Side-chain replacements in a minibinder against a NifU N-terminal domain

The binder covered a patch of helices, strands and loops, part hydrophobic and part polar, on its target, a NIF system FeS cluster assembly NifU N-terminal domain-containing protein from Gammaproteobacteria. All structures and binding effects described here were computed, not measured.

Target sequence: MKLLKNKQHDLYNTTVMDLFYRSRYCENNNKLKGVSIECKKSDVATGSILKLICKTENNKISSARYQVYGCPYLMASAEWLCETVQGKSASQLKKLKIMDLMKILSIPTERKSIILILEDVVDGIRLQL

Starting sequence of the 91-residue binder: MEDEEKEREKLIEELAKRLRRNKKEIRKAIQEYRERRGNKEEITEEELDRLIERFLKLFERKLAWAANIDEYYDFILIMMIKRAYFLLSSQ

A model of the two together, with the target as the first chain:
């Protein structure tokens, strides 16, 4: 039995592994308390789904949680996103450089749709602020 | 019950089966990786069992769902092989 081939040892960098393992912002089915906004986007070709659930305070994001169905890269991206949007206003969300995740997580080019899903979800949240 | 929850449960059960069947090979791979890094510490069977149970609980909590079970199995293997010592020491 082969556990892994040599090139598979380089598939996931330590940032992906650490974000996946820590996973502070994964939704635990908390009951809604106070005002929340949400946005859900999907990619039928990959079967990927990302939902972002945010609480707002003074037109800024005061907390963010995610639900995700997809590959380890999408999972790590969602965790990164929830941490990154903390305290952000609509104008600050518009300036986010989500494409930087391609380098930060070493996302393969064939999985660039992960960036598109994140951008769409952030835009959906931004428009509700 | 939702279809997504049923698929997640099947994934967890299949991952558990694969991990437990391959414990000997996983233990060997972890020790080889650590030895190449100058660490002669051996992972015990008990430590490996705890590590496997941590990953199964992690996936159960995270709604980690994928159409490709092989990718998630490989992801767990990579994490165990490269991060076992870190994961075992972080309680």
């Amino acid at each position: 039995m082969k556990l892994l081939k040599n090139k598979q040892h380089d598939l996931y960098n330590t940032t992906v592994m650490d974000l996946f393992y820590r996973s502070r912002y994964c939704e635990n089915n908390n009951k809604l308390k106070g005002v929340s906004i949400e946005c859900k986007k999907s990619d039928v070709a990959t079967g990927s789904i990302l939902k972002l659930i945010c609480k707002t305070e003074n037109n800024k994001i005061s907390s963010a949680r995610y639900q995700v169905y997809g590959c380890p890269y999408l999972m790590a991206s969602a965790e990164w996103l929830c941490e990154t949007v903390q305290g952000k206003s609509a104008s600050q969300l518009k300036k986010l450089k989500i494409m930087d995740l391609m380098k930060i997580l070493s996302i393969p080019t064939e999985r660039k749709s992960i960036i598109l899903i994140l951008e769409d979800v952030v835009d959906g949240i931004r428009l509700q602020l | 019950m939702e279809d997504e929850e049923k698929e997640r449960e099947k994934l967890i059960e299949e991952l558990a089966k694969r991990l437990r069947r391959n414990k000997k090979e996983i233990r060997k791979a972890i020790q080889e990786y650590r030895e190449r890094r100058g660490n002669k510490e051996e992972i015990t069977e008990e430590e490996l069992d705890r590590l496997i149970e941590r990953f199964l609980k992690l996936f159960e909590r995270k709604l980690a769902w994928a159409a490709n079970i092989d990718e998630y199995y490989d992801f767990i293997l990579i994490m165990m092989i490269k991060r076992a010592y870190f994961l075992l020491s972080s309680q």

Each mutant was made from, and compared with, the current lead, meaning the best design so far. At first this was the starting binder. All replacements were in the binder.

After L58Q and L63K, predicted binding was about unchanged. In helix 2, L58 had rested on target F20 and Y21; glutamine kept only Y21, adding a hydrogen bond to its backbone. Loop residue 63, previously peripheral, formed backbone hydrogen bonds with target E27 and V68. Gains and losses may have cancelled, and neither replacement was kept.

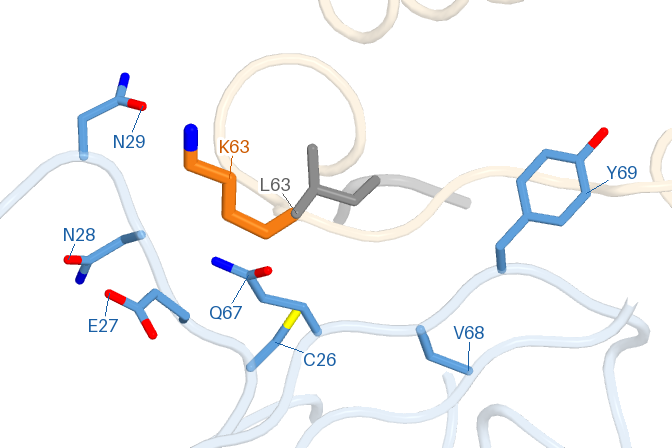
L63K near target E27, N28 and V68, with the old side chain gray, the new one orange and target residues blue. Dashes in these pictures mark polar contacts in a single prediction; a bond that most other predictions lack is treated as absent in the text.

Modelled engagement of the target by the R54M, K62W mutant waned. M54 gained packing on target Y21, and W62 spread across target F20, S23, C26 and M75. However, the hydrogen bonds from K62 to target S23 and the F20 backbone disappeared, and extra hydrophobic contact apparently did not repay them.

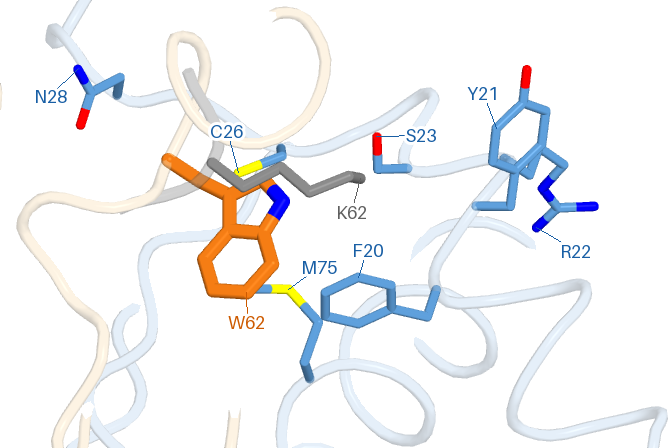
K62W near target F20, S23, C26 and M75.

Once D74N was made, the binder was expected to grip about as tightly as the current lead. This helix 3 residue still touched target L4 but lost its hydrogen bond to target Q8, suggesting that neither that bond nor the charge mattered much. The lead stood.

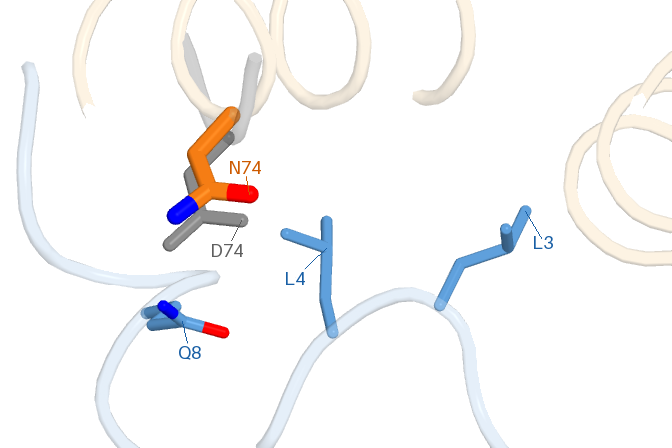
D74N near target L3, L4 and Q8.

L87R left the predicted hold on the target far looser. Leucine, late in helix 3, had lain against target Y21, whereas arginine found no lasting partner. The aromatic ring probably needed a nonpolar neighbor here.

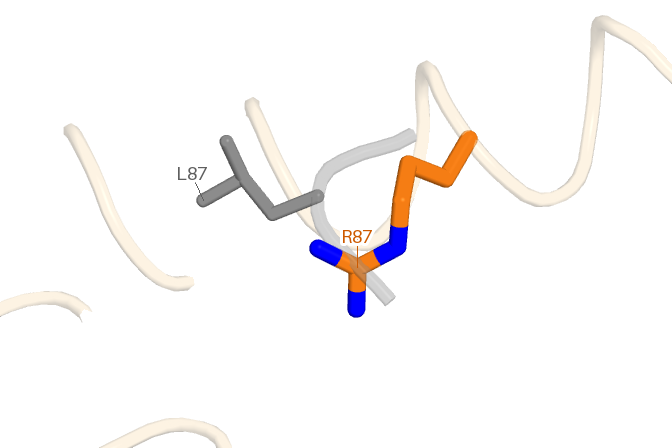
L87R, with the old binder laid onto the new pose and no target residue close enough to draw.

Computed binding after A29F stayed much the same. The larger helix 1 side chain reached target M1, but binder I26, F59 and D74 lost packing elsewhere. The ring seemed to redistribute contact without strengthening it, and was not retained.

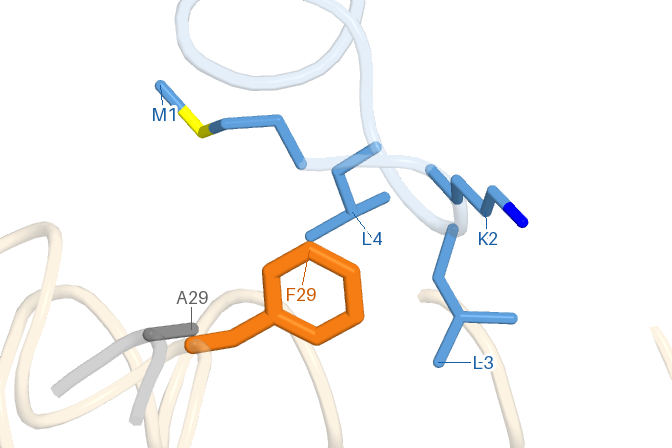
A29F near target M1, K2, L3 and L4.

Predicted engagement by the F75L, I78Q mutant intensified. In helix 3, leucine preserved most of the phenylalanine's packing, against target Y12, M17, F20 and P72. Q78 gave up isoleucine's contact with target L4 but hydrogen-bonded to the backbone of target L11 and Y12. An amide suits exposed loop backbone, although the two contributions could not be separated. This mutant became the current lead.

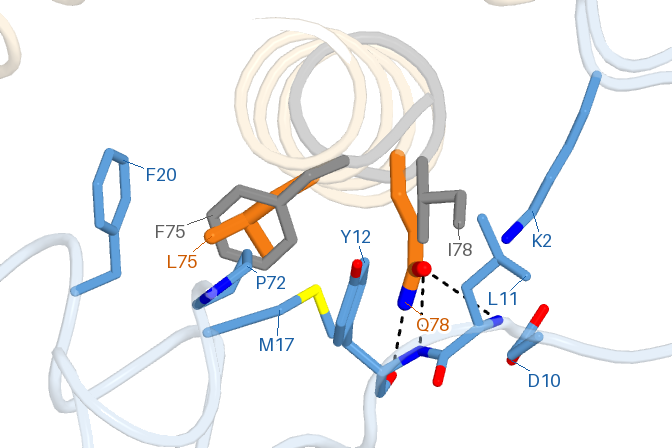
F75L and I78Q near target L11, Y12, M17, F20 and P72.

With Y72N in place, the binder was expected to grip far more loosely. The helix 3 tyrosine had nestled among target F20, G70, C71, P72 and M75, hydrogen-bonding to the G70 and C71 backbone. Asparagine kept the G70 bond and touched F20 and P72, but was probably too small to fill the site.

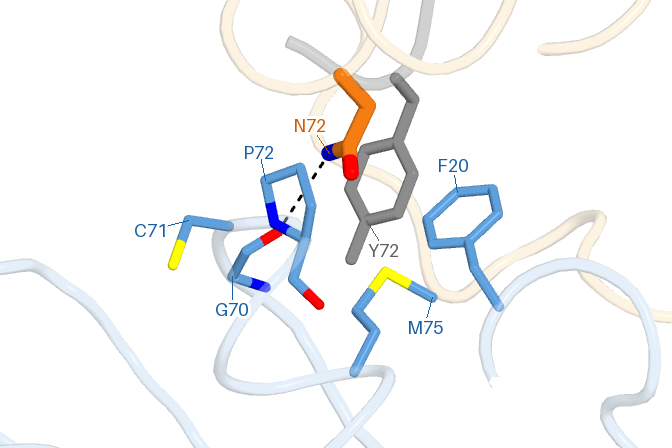
Y72N near target F20, G70, C71, P72 and M75.

E60N and A66I left the modelled hold essentially as it was. Residue 60 lost a backbone hydrogen bond to target N28, and residue 66 exchanged packing on target Y69 for a glancing contact with V68. Neither original contact appeared essential, and the lead was unchanged.

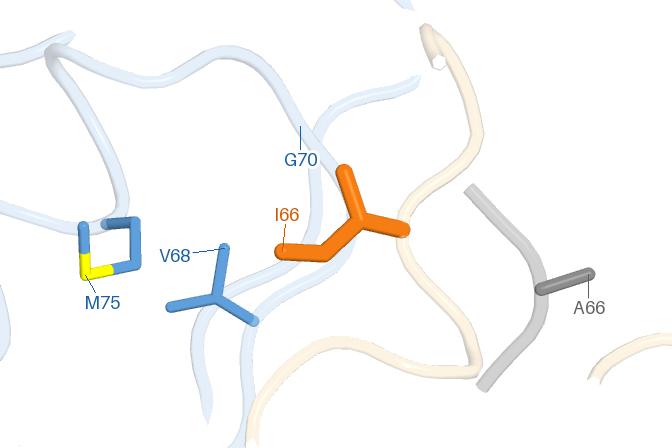
A66I near target V68, G70 and M75, with the old binder laid onto the new pose.

After E32Q, R54Q, E60Q and L87G, predicted binding fell sharply. Residue 32 lay off the interface throughout, while residue 60 lost its bond to target N28. Residues 54 and 87 both let go of target Y21. Uncovering that tyrosine was a plausible cause, consistent with L87R, though no replacement was isolated.

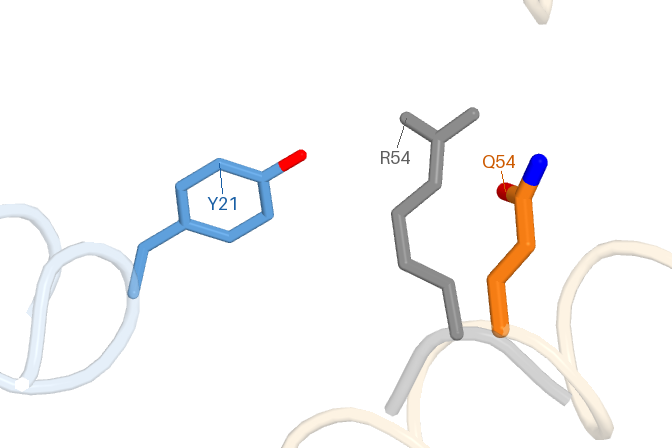
R54Q near target Y21.

Computed engagement by the F59M, L63G, W65Q, D74N mutant strengthened. M59 reached target F20, which F59 no longer touched in the lead. G63 formed backbone hydrogen bonds with target V68 and G70. Q65 surrendered some of tryptophan's packing but kept target Y69 and bonded to the target G47 backbone, while N74 merely grazed the surface. A less bulky loop may have fitted the target's backbone better. All four replacements entered the new lead.

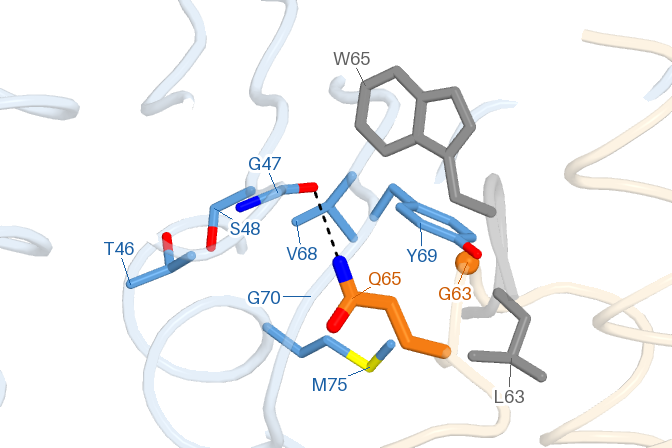
W65Q and L63G near target G47, V68, Y69 and G70, with the old binder laid onto the new pose.

Once E25A, Y33I, G63Y and Q78V were made, the expected grip was much weaker. Residue 25 still touched target L3, and residue 33 remained off the interface. Y63 lay against target Q67 without glycine's backbone bonds, and valine, lacking an amide, could not bond to the target Y12 backbone as Q78 had. Either loss could have contributed.

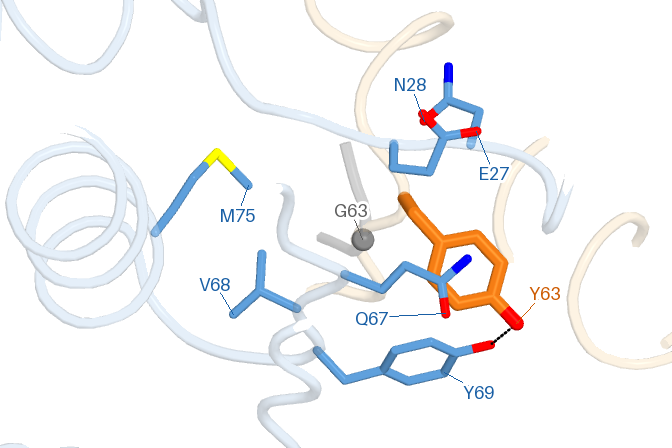
G63Y near target Q67, V68 and Y69.

E4L and N74Q left the predicted hold about the same. Binder residue 4, in helix 1, touched target Y69 either way. The longer Q74 reached the backbone of target L3 and K5, while binder E7 lost its hydrogen bond to target Y69. The added contacts brought no evident gain and were not carried forward.

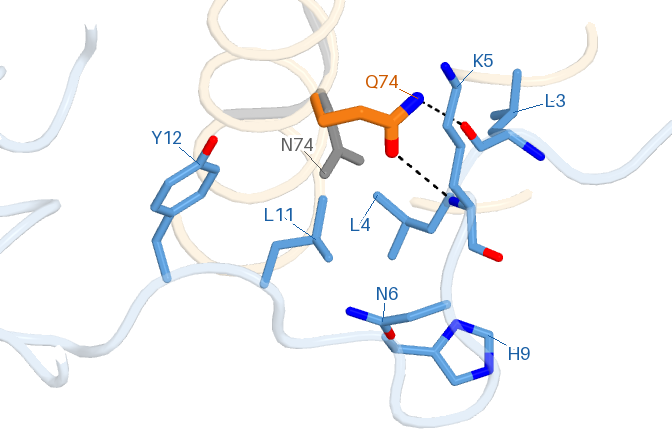
N74Q near target L3, L4, K5 and L11.

Modelled binding after E32D, L58I, Q65W and Q78W dropped steeply. The complex could not be placed reliably, so new contacts were unknown. Residue 32 had been away from the target, but L58 had covered target F20 and Y21, and both glutamines had bonded to target backbone. Removing their amides may have hurt, although tryptophan had been tolerated at 65 in earlier leads.

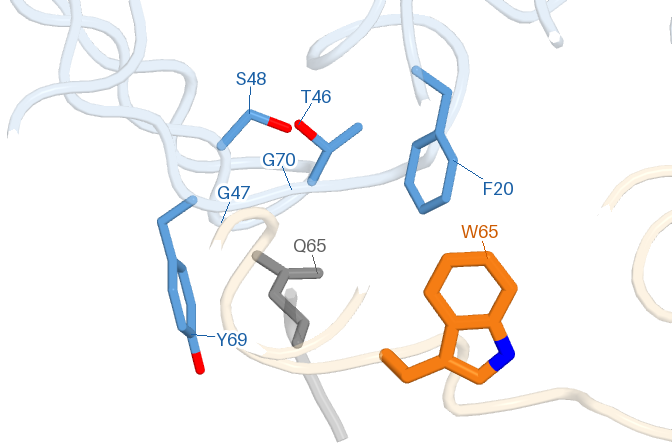
Q65W near target G47, Y69 and G70, with the mutant laid onto the earlier design's pose.

Predicted engagement by the E7N, A64D mutant waned greatly. The binder shifted, N7 lacked the E7 hydrogen bond to target Y69, and Q65 lost its bond to target G47. Loop residue 64 itself only skimmed the target, before and after. Since the E7 bond had been lost harmlessly before, a charge in the loop was the likelier culprit, though it was not tested alone.

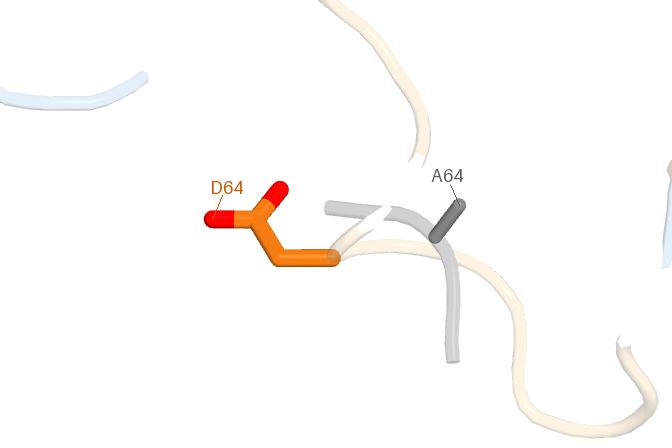
A64D, with the old binder laid onto the new pose and no target residue near enough to show.

With L58K made, the binder was expected to grip far less tightly, and no dependable pose emerged. Leucine had covered target F20 and Y21. Because neutral glutamine had been tolerated here in an earlier pair, the likely problem was placing a charge against these rings.

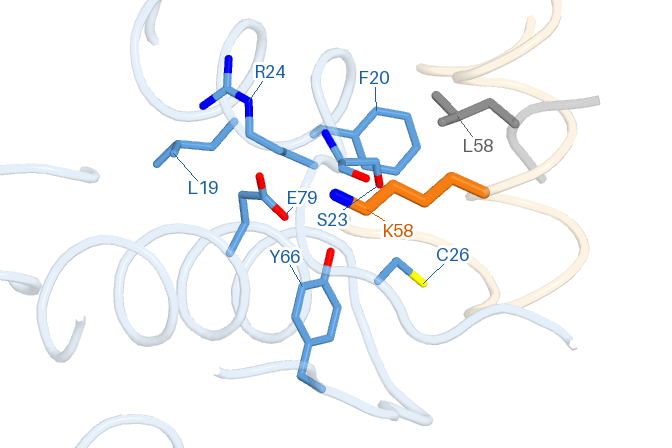
L58K near target F20, S23 and R24, with the mutant laid onto the earlier design's pose.

E4V, Q65A, N74L and L75N left the computed hold much looser, with the binding position uncertain. E4 and Q65 had touched target Y69, and N74 had been marginal. Alanine could not repeat the Q65 bond to target G47, and asparagine was a poor chemical match for target Y12, F20 and P72, where L75 had sat. Both were plausible causes.

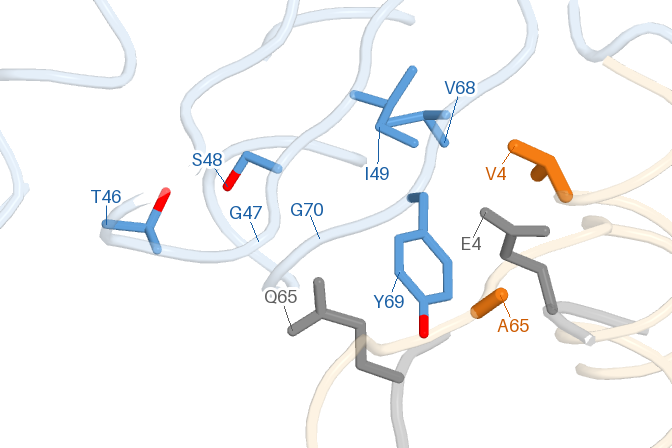
Q65A and E4V near target G47, Y69 and G70.

After A64V, predicted binding improved. Valine only brushed target M75, so direct contact did not explain the gain. Binder Q65 acquired a hydrogen bond to the target G70 backbone, and binder E71 one to target Y12, suggesting that the branched side chain adjusted the loop. This mutant became the current lead.

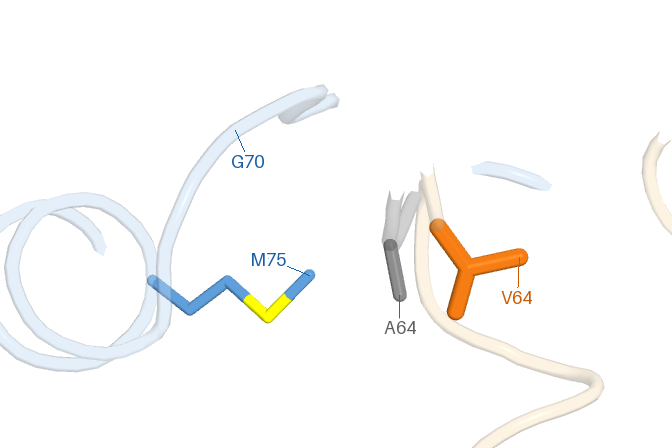
A64V near target G70 and M75.

Modelled engagement by the I81K mutant persisted almost unchanged. In helix 3, packing on target L4 gave way to a salt bridge with target D10, while the newly gained Q65 and E71 bonds vanished. The exchange appeared even, and I81 stayed.

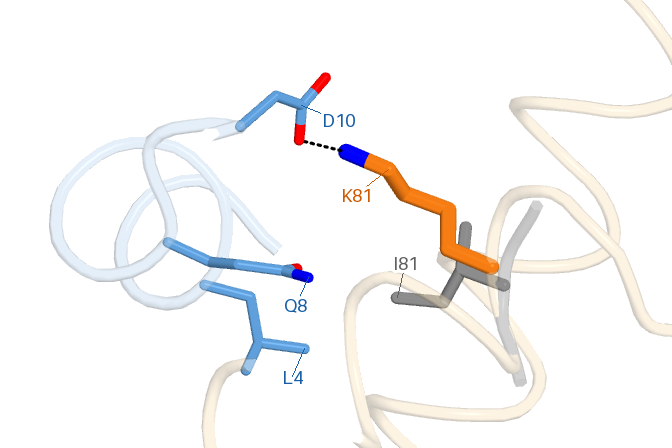
I81K near target L4, Q8 and D10.

Once E25V and R83D were made, the expected grip loosened. Residue 25 moved from target L3 to L4. R83 had rested on target M17 and formed a salt bridge with D18, and aspartate did neither. Putting an acid near another acid probably contributed.

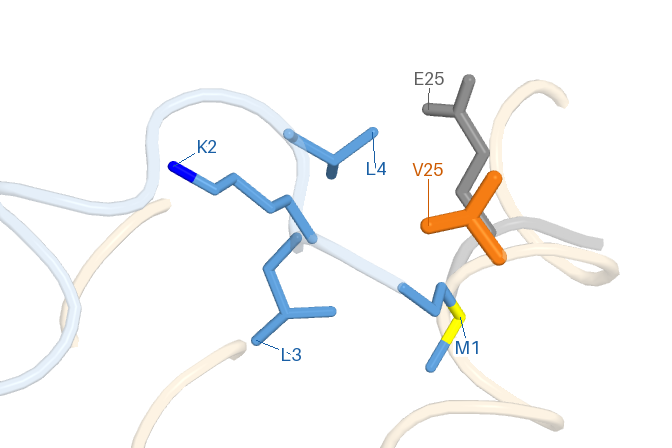
E25V near target K2, L3 and L4.

The best design overall carried F59M, L63G, A64V, W65Q, D74N, F75L and I78Q. It was predicted to bind far better than the starting binder, with a confidently modelled interface.

Final binder sequence: MEDEEKEREKLIEELAKRLRRNKKEIRKAIQEYRERRGNKEEITEEELDRLIERFLKLMERKGVQAANIDEYYNLILQMMIKRAYFLLSSQ

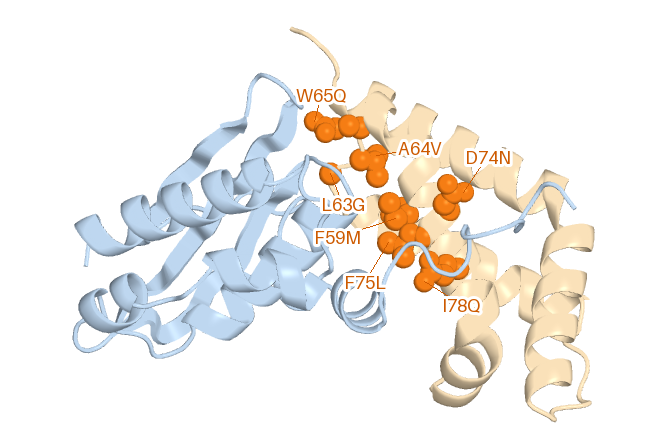
The whole final complex, with the target pale blue, the binder pale orange and side chains that differ from the start as orange spheres.

The predictions favored nonpolar cover for target M17, F20 and Y21, supplied by binder L58, M59, L75, M79 and L87, with tyrosine at 72 against the target G70 to M75 stretch. Around this core they favored polar groups able to reach target backbone: K62 for F20, Q65 for G47 and G70, and Q78 for L11 and Y12. Glycine at 63 and valine at 64 suited the loop, and R83 complemented target D18, although much of this evidence came from combined replacements. The predictions argued against charges at 58 and 87 and a small side chain at 72, and less directly against acids at 64 and 83 or large aromatics at 62, 63 and 78. Extra contacts with the target's N-terminal tail brought no predicted gain.